The target was an EthD domain-containing protein from leotiomyceta.

Target sequence (residues cited without a prefix): MASTTSPNTSQATVLYPNTDASTFDLEYYLKTHMPLVDEHWGPKGLKGWTITKYVTADGNEPKFSIAAVLTWESDAHALDALKSEAAKIVLGDIPKFSNVEPVVMLGSVIAAKGSMS

Starting antibody Fv (heavy chain H:, light chain L:, each numbered sequentially): VH: EVQLVESGGDLVKPGGSLKLSCAASGFTFSDYWMSWVRQTPDKRLEWVATIKDDGSETYYPDTVKGRFTISRDNAKNTLYLQMSSLKSEDTAMYYCTRLPYSKWYNFDIEFYWGQGTSVTVSS VL: NIMMTQSPSSLAVSAGEKVTMNCKSSQSLFHLYPFQDYLAWYQQKPGQSPKLLIYWASDRASGVPDRFTGSGSGTDFTLTISSVQTEDLAVYYCHQFYKKPPFTFGGGTKLEIK

Folding the sequences together gives this model.
């Protein structure tokens, strides 16, 4: 995955809030949901993704439990994928593993430095 | 099948009152926000009132606020619009509408419309 | 309240012609989740209740012919009929359903067939 995060690529960052009542089924997410993402968005220029599980540090609970960062070849690829019929399938699957609405952000990578994997 | 049947439309004089009803069937009424929308003689559609699925919140435009009251009886699957201090500009076809299911995960955004009930406010 | 402005207010065309009508909102109807514009188009034929034609700005409702295309994003939206049929005589309304009431309508575009 050495070149998935480069200047001029586009990223969607998906954050799942961590609240007292929130739940997140990580096994379903990794085993079922992310393969669904690959199936539907891989052909549309998805270059790769990372999933981060945030940890308790200094005794404070993180504001978000899980983050996904998805990288597309360009802004145009990301927009086409997110507006596609396939997006309804991918985004509609979220209730299967999360009882909270995700926070979604979209942006362009403006700088990167390699060899951090 | 989703059905919305309005009733209670009539000819009334300015300053009069009228209560409209909408009988709902074919869906779980208490899961949906509901609205009244009116169509004036010039064919413009105007939002009139909205009520939350449990009835705890109501919303009105300034043109009817204080004169119209939306309410619902979830046990009877019925939506109401109580109209008072009626004016000639309230003359319209009044439609009962079902708003899309209000949960964040719902992507089915169908609005359903009844057939309407006619209100004429004339001297 | 979000104001919706439609243009033109009316137009007349011959069957088979392409028709374009516009809708503008006073604020953006786009939201990153579910990455959609909260804009619908309704068709109202004479003597009938309004019927859903397009939702999410560009998705056709069930049974709507391919000649109807919704496009645009943010504040500017377009409904196009690629080859108008005689049964398309109607008033067309855009409608925003962004988040919470009030959900408001454009003033309508009346389509007549010559």
């Amino acid at each position: 995955m050495a070149s998935t995060t480069s200047p001029n690529t586009s990223q969607a960052t998906v954050l799942y809030p961590n609240t007292d009542a929130s739940t997140f089924d990580l096994e379903y997410y990794l085993k079922t949901h992310m393969p669904l993402v690959d199936e539907h968005w891989g052909p549309k220029g998805l270059k790769g993704w990372t999933i981060t599980k945030y940890v308790t540090a200094d005794g404070n609970e993180p504001k978000f439990s899980i983050a996904a960062v998805l990288t597309w070849e360009s802004d145009a690829h990301a927009l086409d994928a997110l507006k596609s019929e396939a997006a309804k399938i991918v985004l509609g699957d979220i209730p299967k593993f999360s009882n909270v609405e995700p926070v979604v952000m979209l942006g362009s990578v403006i700088a990167a430095k390699g060899s951090m994997s | 099948e989703v059905q919305l049947v309005e009733s209670g439309g009539d000819l009334v004089k300015p300053g009069g009152s009228l209560k409209l009803s909408c009988a709902a069937s074919g869906f779980t009424f208490s899961d949906y926000w509901m609205s009244w929308v009116r169509q004036t003689p010039d064919k413009r559609l105007e939002w009139v009132a909205t009520i939350k699925d449990d009835g705890s919140e109501t919303y009105y435009p300034d043109t009817v606020k204080g004169r119209f009251t939306i309410s619902r009886d979830n046990a009877k699957n019925t939506l109401y619009l109580q109209m008072s201090s009626l004016k000639s500009e309230d003359t319209a076809m009044y439609y009962c509408t079902r708003l899309p299911y209000s949960k964040w995960y719902n992507f089915d955004i169908e609005f359903y419309w009844g057939q309407g009930t006619s209100v004429t406010v004339s001297s | 309240n979000i104001m919706m402005t439609q243009s033109p207010s009316s137009l007349a065309v011959s069957a088979g012609e392409k028709v374009t009508m516009n809708c503008k909102s006073s604020q953006s109807l786009f939201h990153l989740y579910p990455f959609q514009d909260y804009l619908a188009w309704y068709q109202q034929k004479p003597g009938q209740s309004p019927k859903l034609l397009i939702y999410w700005a560009s998705d056709r409702a069930s049974g709507v012919p391919d000649r109807f295309t919704g496009s645009g994003s943010g504040t500017d939206f377009t409904l196009t009929i690629s080859s108008v049929q005689t049964e398309d005589l109607a008033v067309y309304y855009c409608h925003q359903f962004y988040k919470k009431p009030p959900f408001t309508f454009g003033g309508g575009t009346k389509l007549e067939i010559k």

All structures and effects on binding were predicted from modelled complexes, not measured.

## Trial 1

L:P34D/L:F35I/L:D59G was predicted to impair binding severely relative to the starting design, the first incumbent. No reliable pose emerged. In the incumbent, L:F35 in CDR-L1 rested against target L79, L82, K83 and L106, while L:P34 grazed L91. L:D59 in CDR-L2 formed a salt bridge with K88, although it also lay near the like-charged E85. The changes removed a ring and that salt bridge and put a charge beside a largely nonpolar patch, any of which could have contributed.

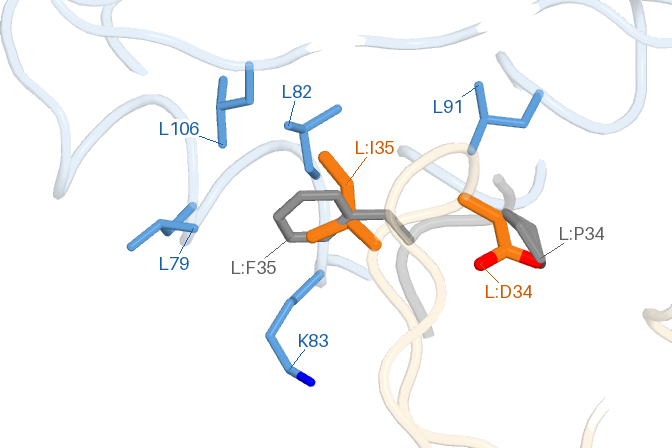
L:F35I and L:P34D laid onto the earlier pose near target L79, L82, K83, L91 and L106, with old side chains gray, new ones orange and target residues blue. Each close-up shows one of several predicted models, with close polar atoms joined by dashes; the description keeps to bonds found in a majority of the models.

## Trial 2

Computed binding went down sharply with H:F107W/L:Y33S/L:P34A. The variant could not be placed with confidence. L:Y33 had covered target L91, I94, E101, P102 and V104, a surface that serine is too small to span. H:F107 in CDR-H3 had also packed against L91, so all three changes altered the surroundings of that leucine.

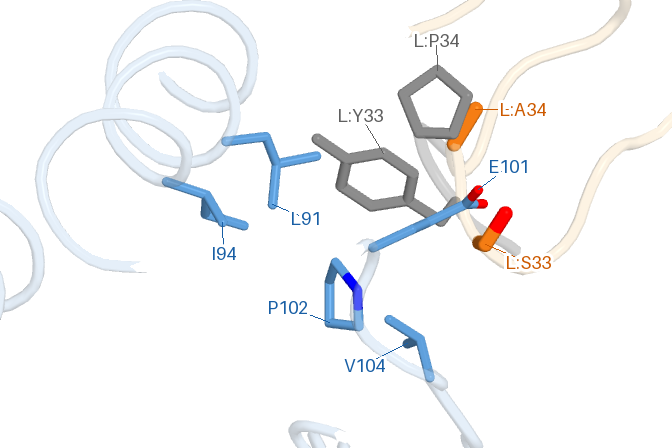
L:Y33S and L:P34A laid onto the earlier pose near target L91, I94, E101, P102 and V104.

## Trial 3

H:W104F/L:H31S was expected to hurt binding. H:W104 in CDR-H3 had lain across target I94, P95, V100, E101 and P102, whereas phenylalanine only brushed P95. Serine lost the marginal contact of L:H31 with E101, the pose shifted, and the salt bridge between L:D59 and K88 disappeared. The smaller ring probably could not replace the broad indole, though the two changes were not separated.

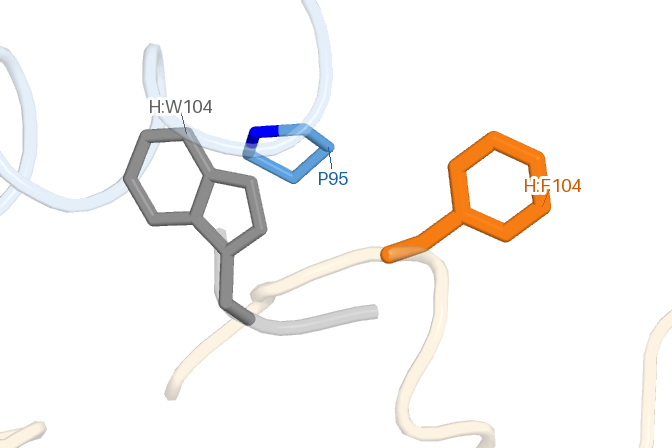
H:W104F beside target P95, with the old binder laid onto the new pose.

## Trial 4

For L:F35W/L:Y55F/L:D59G, the prediction was a large loss of binding. No dependable pose was obtained. Tryptophan may have fitted poorly where L:F35 met target L79, L82, K83 and L106, and glycine again removed the charge that paired with K88. The framework residue L:Y55 had made no stable target contact.

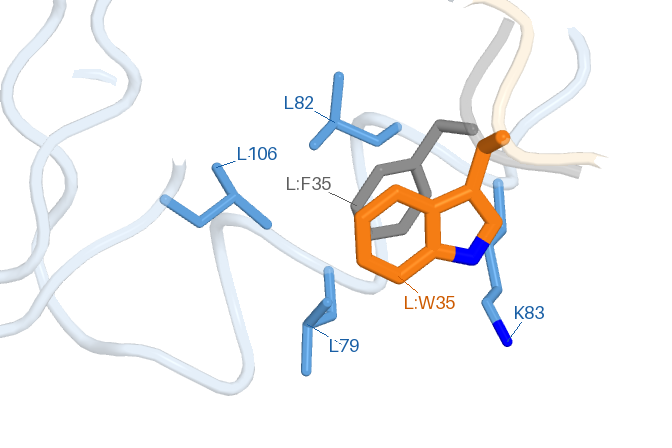
L:F35W with target L79, L82, K83 and L106.

## Trial 5

L:L32I/L:Y33W was predicted to impair binding. Isoleucine extended the contact at L:32 from target V104 to M105 and L106. Tryptophan still packed against L91, I94, P102 and V104 and formed a hydrogen bond to E101, but H:W104 lost P95. The bulkier ring may have unsettled the packing of CDR-H3; in any case, the added contacts brought no net benefit.

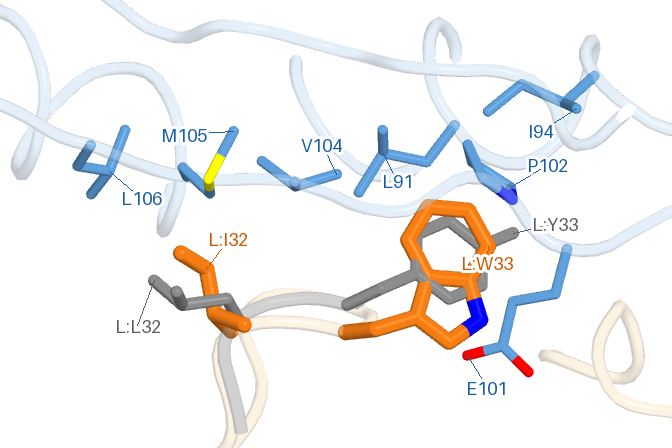
L:Y33W and L:L32I with target L91, I94, E101, P102, V104, M105 and L106.

## Trial 6

With H:N106S alone, computed binding went up, and the variant became the incumbent. Neither asparagine nor serine made stable contact with the target, so contacts did not explain the gain. The position lies between the contacting residues H:Y105 and H:F107, where a smaller side chain might have suited the conformation of CDR-H3.

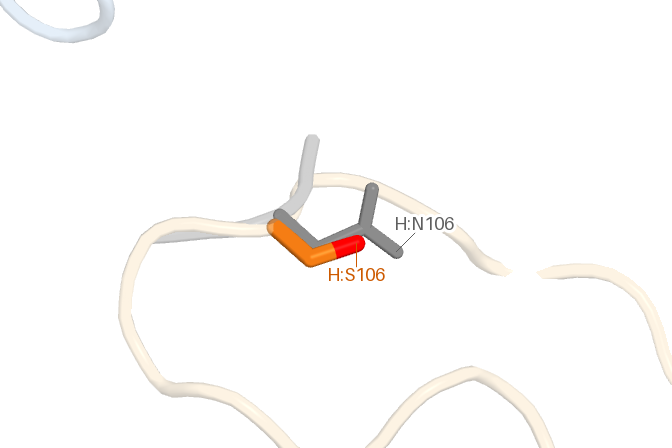
H:N106S, with no target residue close enough to be drawn.

## Trial 7

H:Y105V/L:P34A/L:F35L was expected to hurt binding substantially. The model gave no trustworthy pose. Two aromatic residues had become smaller aliphatic ones: H:Y105, which had packed against target P95, and L:F35, at the patch around L79 and L82. Rings often pack well against proline and leucine, so hydrophobicity alone may have been insufficient. Replacing L:P34 could also have loosened CDR-L1.

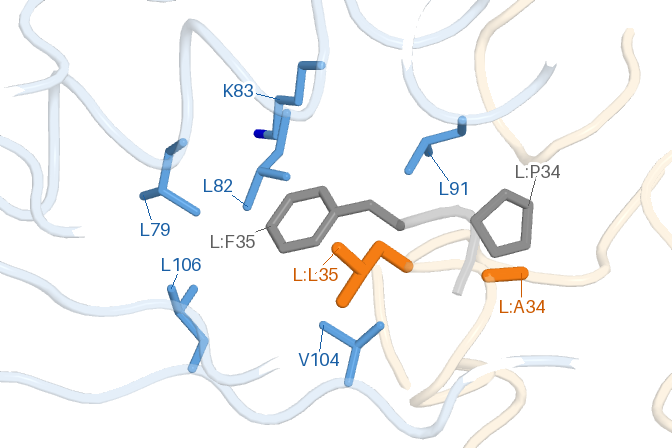
L:F35L and L:P34A laid onto the earlier pose near target L79, L82, K83, L91, V104 and L106.

## Trial 8

A steep fall in computed binding followed H:F107Y/L:Y33S/L:F35W. The pose was again uncertain. Serine removed the ring that had covered target L91, E101, P102 and V104, while tyrosine added a hydroxyl to the ring beside L91 and tryptophan enlarged L:35. L:Y33S and L:F35W had each appeared in an earlier unfavorable combination, but neither was tested alone.

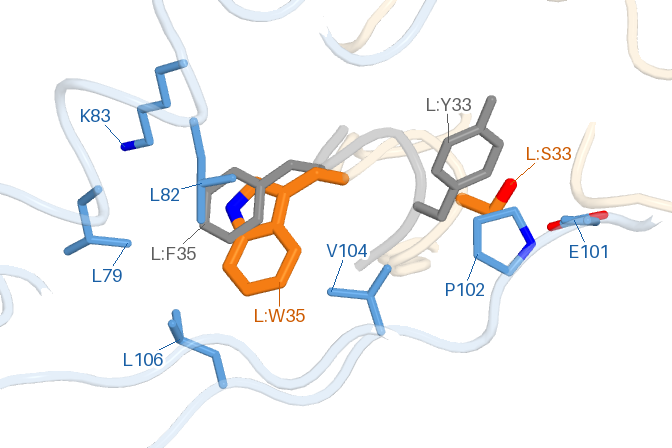
L:F35W and L:Y33S laid onto the earlier pose near target L79, L82, K83, E101, P102, V104 and L106.

## Trial 9

H:L99G/H:F107N was predicted to impair binding greatly. No convincing placement was found. H:L99 had no stable target contact, whereas H:F107 had packed against target L91. A small polar amide is a poor partner for leucine, making H:F107N the likelier cause, although glycine could have altered the loop.

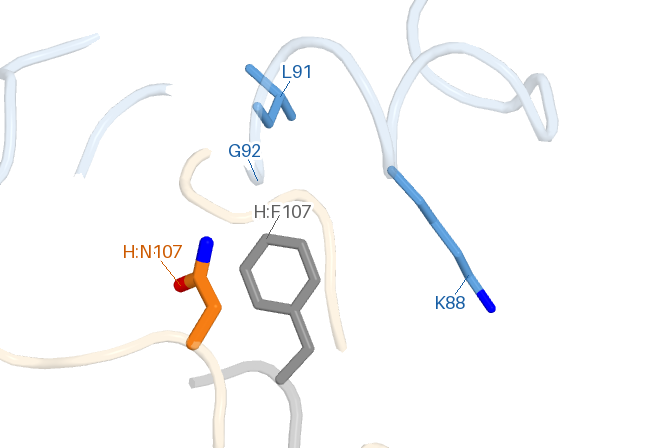
H:F107N with target K88, L91 and G92.

## Trial 10

H:K103E/L:H31A/L:L32Y was predicted to improve binding and was carried forward. Tyrosine packed against target V104, as leucine had, and alanine gave up the faint contact of L:H31 with E101. H:103 had no stable target contact with either charge. Elsewhere, H:W104 gained S98 and L:Y33 formed a hydrogen bond to the backbone of L91. The changes may have seated these neighboring aromatic residues better, but no single one could be credited.

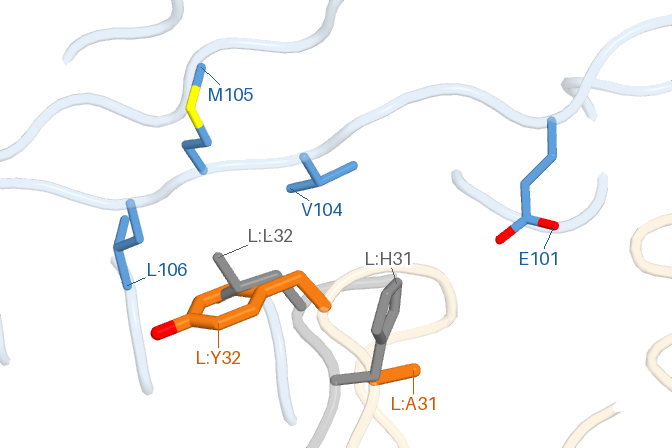
L:L32Y and L:H31A with target E101, V104, M105 and L106.

## Trial 11

Computed binding went down with H:Y105F/L:A31H/L:Y32L, which reversed the two light-chain changes just adopted. Phenylalanine kept the contact with target P95, histidine again grazed E101, and leucine touched V104 and L106. H:F107 gained K88, but H:W104 lost S98 and P102. This was consistent with L:A31 and L:Y32 indirectly supporting the tryptophan, although removal of the H:Y105 hydroxyl could also have been responsible.

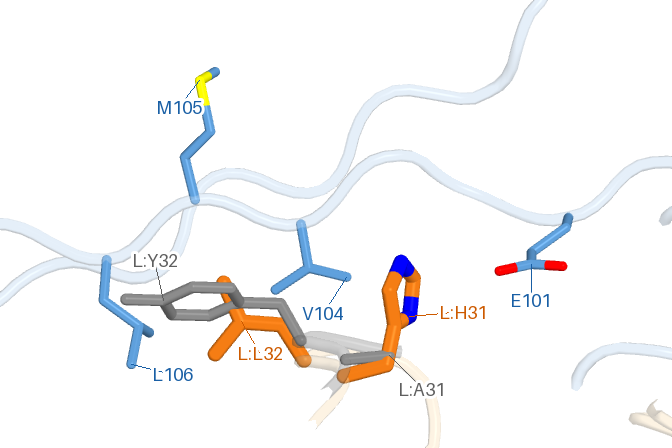
L:Y32L and L:A31H with target E101, V104, M105 and L106.

## Trial 12

H:L99G/H:S102L was expected to help binding and gave a new incumbent. Neither CDR-H3 position made stable target contact before or after. H:W104 lost target S98, and L:Y33 lost its hydrogen bond to the L91 backbone, so the contacts did not account for the gain; an effect on loop shape was possible. The presence of H:L99G here strengthened the suspicion against H:F107N in trial 9, although the background differed.

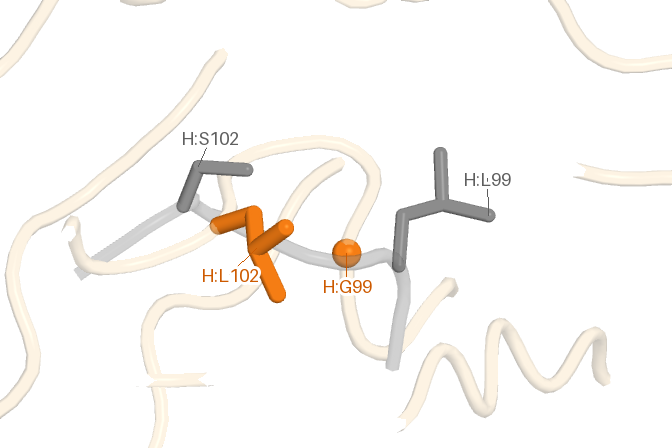
H:L99G and H:S102L, with no target residue close enough to be drawn.

## Trial 13

On its own, H:W104G caused a large drop in computed binding. Tryptophan had covered target I94, P95 and the loop from N99 to P102, while glycine made only a glancing contact with E101. L:Y33 also lost V104 and L:F35 lost L106. New contacts of H:Y105 with G92 and H:F107 with K88 did not compensate. Together with trial 3, this suggested that the indole anchored the interface and helped position the light chain.

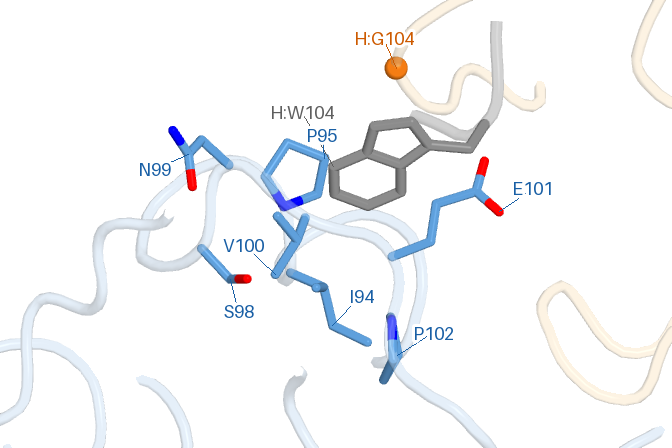
H:W104G with target I94, P95, S98, N99, V100, E101 and P102.

## Trial 14

L:Y32F/L:Y33A/L:F35L was predicted to impair binding markedly. Phenylalanine at L:32 retained target V104 and L106. Alanine at L:33, however, lost L91 and P102 and scarcely reached E101 and V104, and leucine at L:35 kept L82 and K83 but lost L79 and L106. H:W104 lost P95 and N99, while H:F107 exchanged G92 for K88. The smaller side chains at L:33 and L:35 probably left too much of the target surface uncovered.

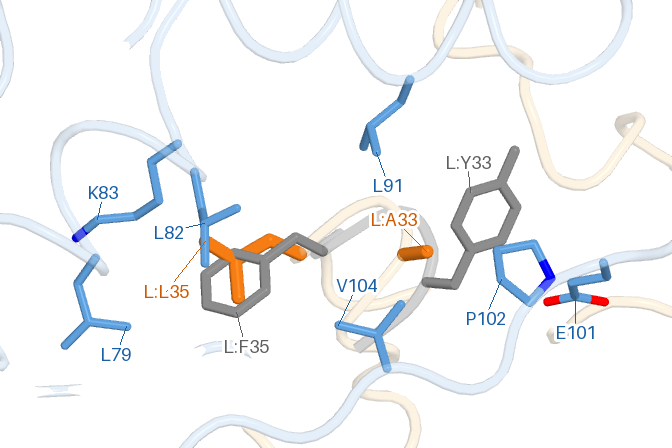
L:F35L and L:Y33A with target L79, L82, K83, L91, E101, P102 and V104.

## Final design

The best design came from trial 12 and carried H:L99G/H:S102L/H:K103E/H:N106S/L:H31A/L:L32Y. Its interface was modelled with confidence, and its predicted binding was far better than that of the start.

Final sequence: VH: EVQLVESGGDLVKPGGSLKLSCAASGFTFSDYWMSWVRQTPDKRLEWVATIKDDGSETYYPDTVKGRFTISRDNAKNTLYLQMSSLKSEDTAMYYCTRGPYLEWYSFDIEFYWGQGTSVTVSS VL: NIMMTQSPSSLAVSAGEKVTMNCKSSQSLFAYYPFQDYLAWYQQKPGQSPKLLIYWASDRASGVPDRFTGSGSGTDFTLTISSVQTEDLAVYYCHQFYKKPPFTFGGGTKLEIK

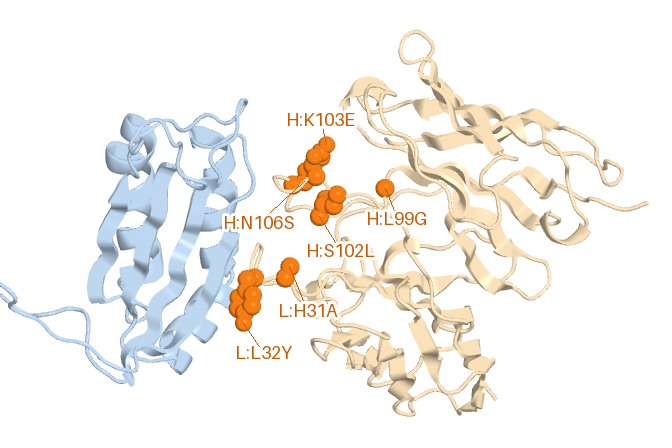
The final complex, with the target pale blue, the binder pale orange and side chains that differ from the start shown as orange spheres.

The predictions favored aromatic side chains spread over a largely nonpolar target surface. The firmest preference was for tryptophan at H:104, against I94, P95 and N99 to P102. Combined changes also supported keeping L:Y33 against L91, E101, P102 and V104, L:F35 against L79, L82, K83 and L106, H:F107 against L91 and G92, and H:Y105 against P95. L:Y32 covered V104 and L106. Salt bridges joined L:D59 to K88, despite the nearby E85, and L:K99 to E101, though neither was tested in isolation.

The predictions argued against small or polar replacements for the core rings, and variants that enlarged L:33, L:35 or H:107 to tryptophan also fared worse. Every predicted gain left those rings intact and changed nearby loop residues, most of which had no stable contact with the target.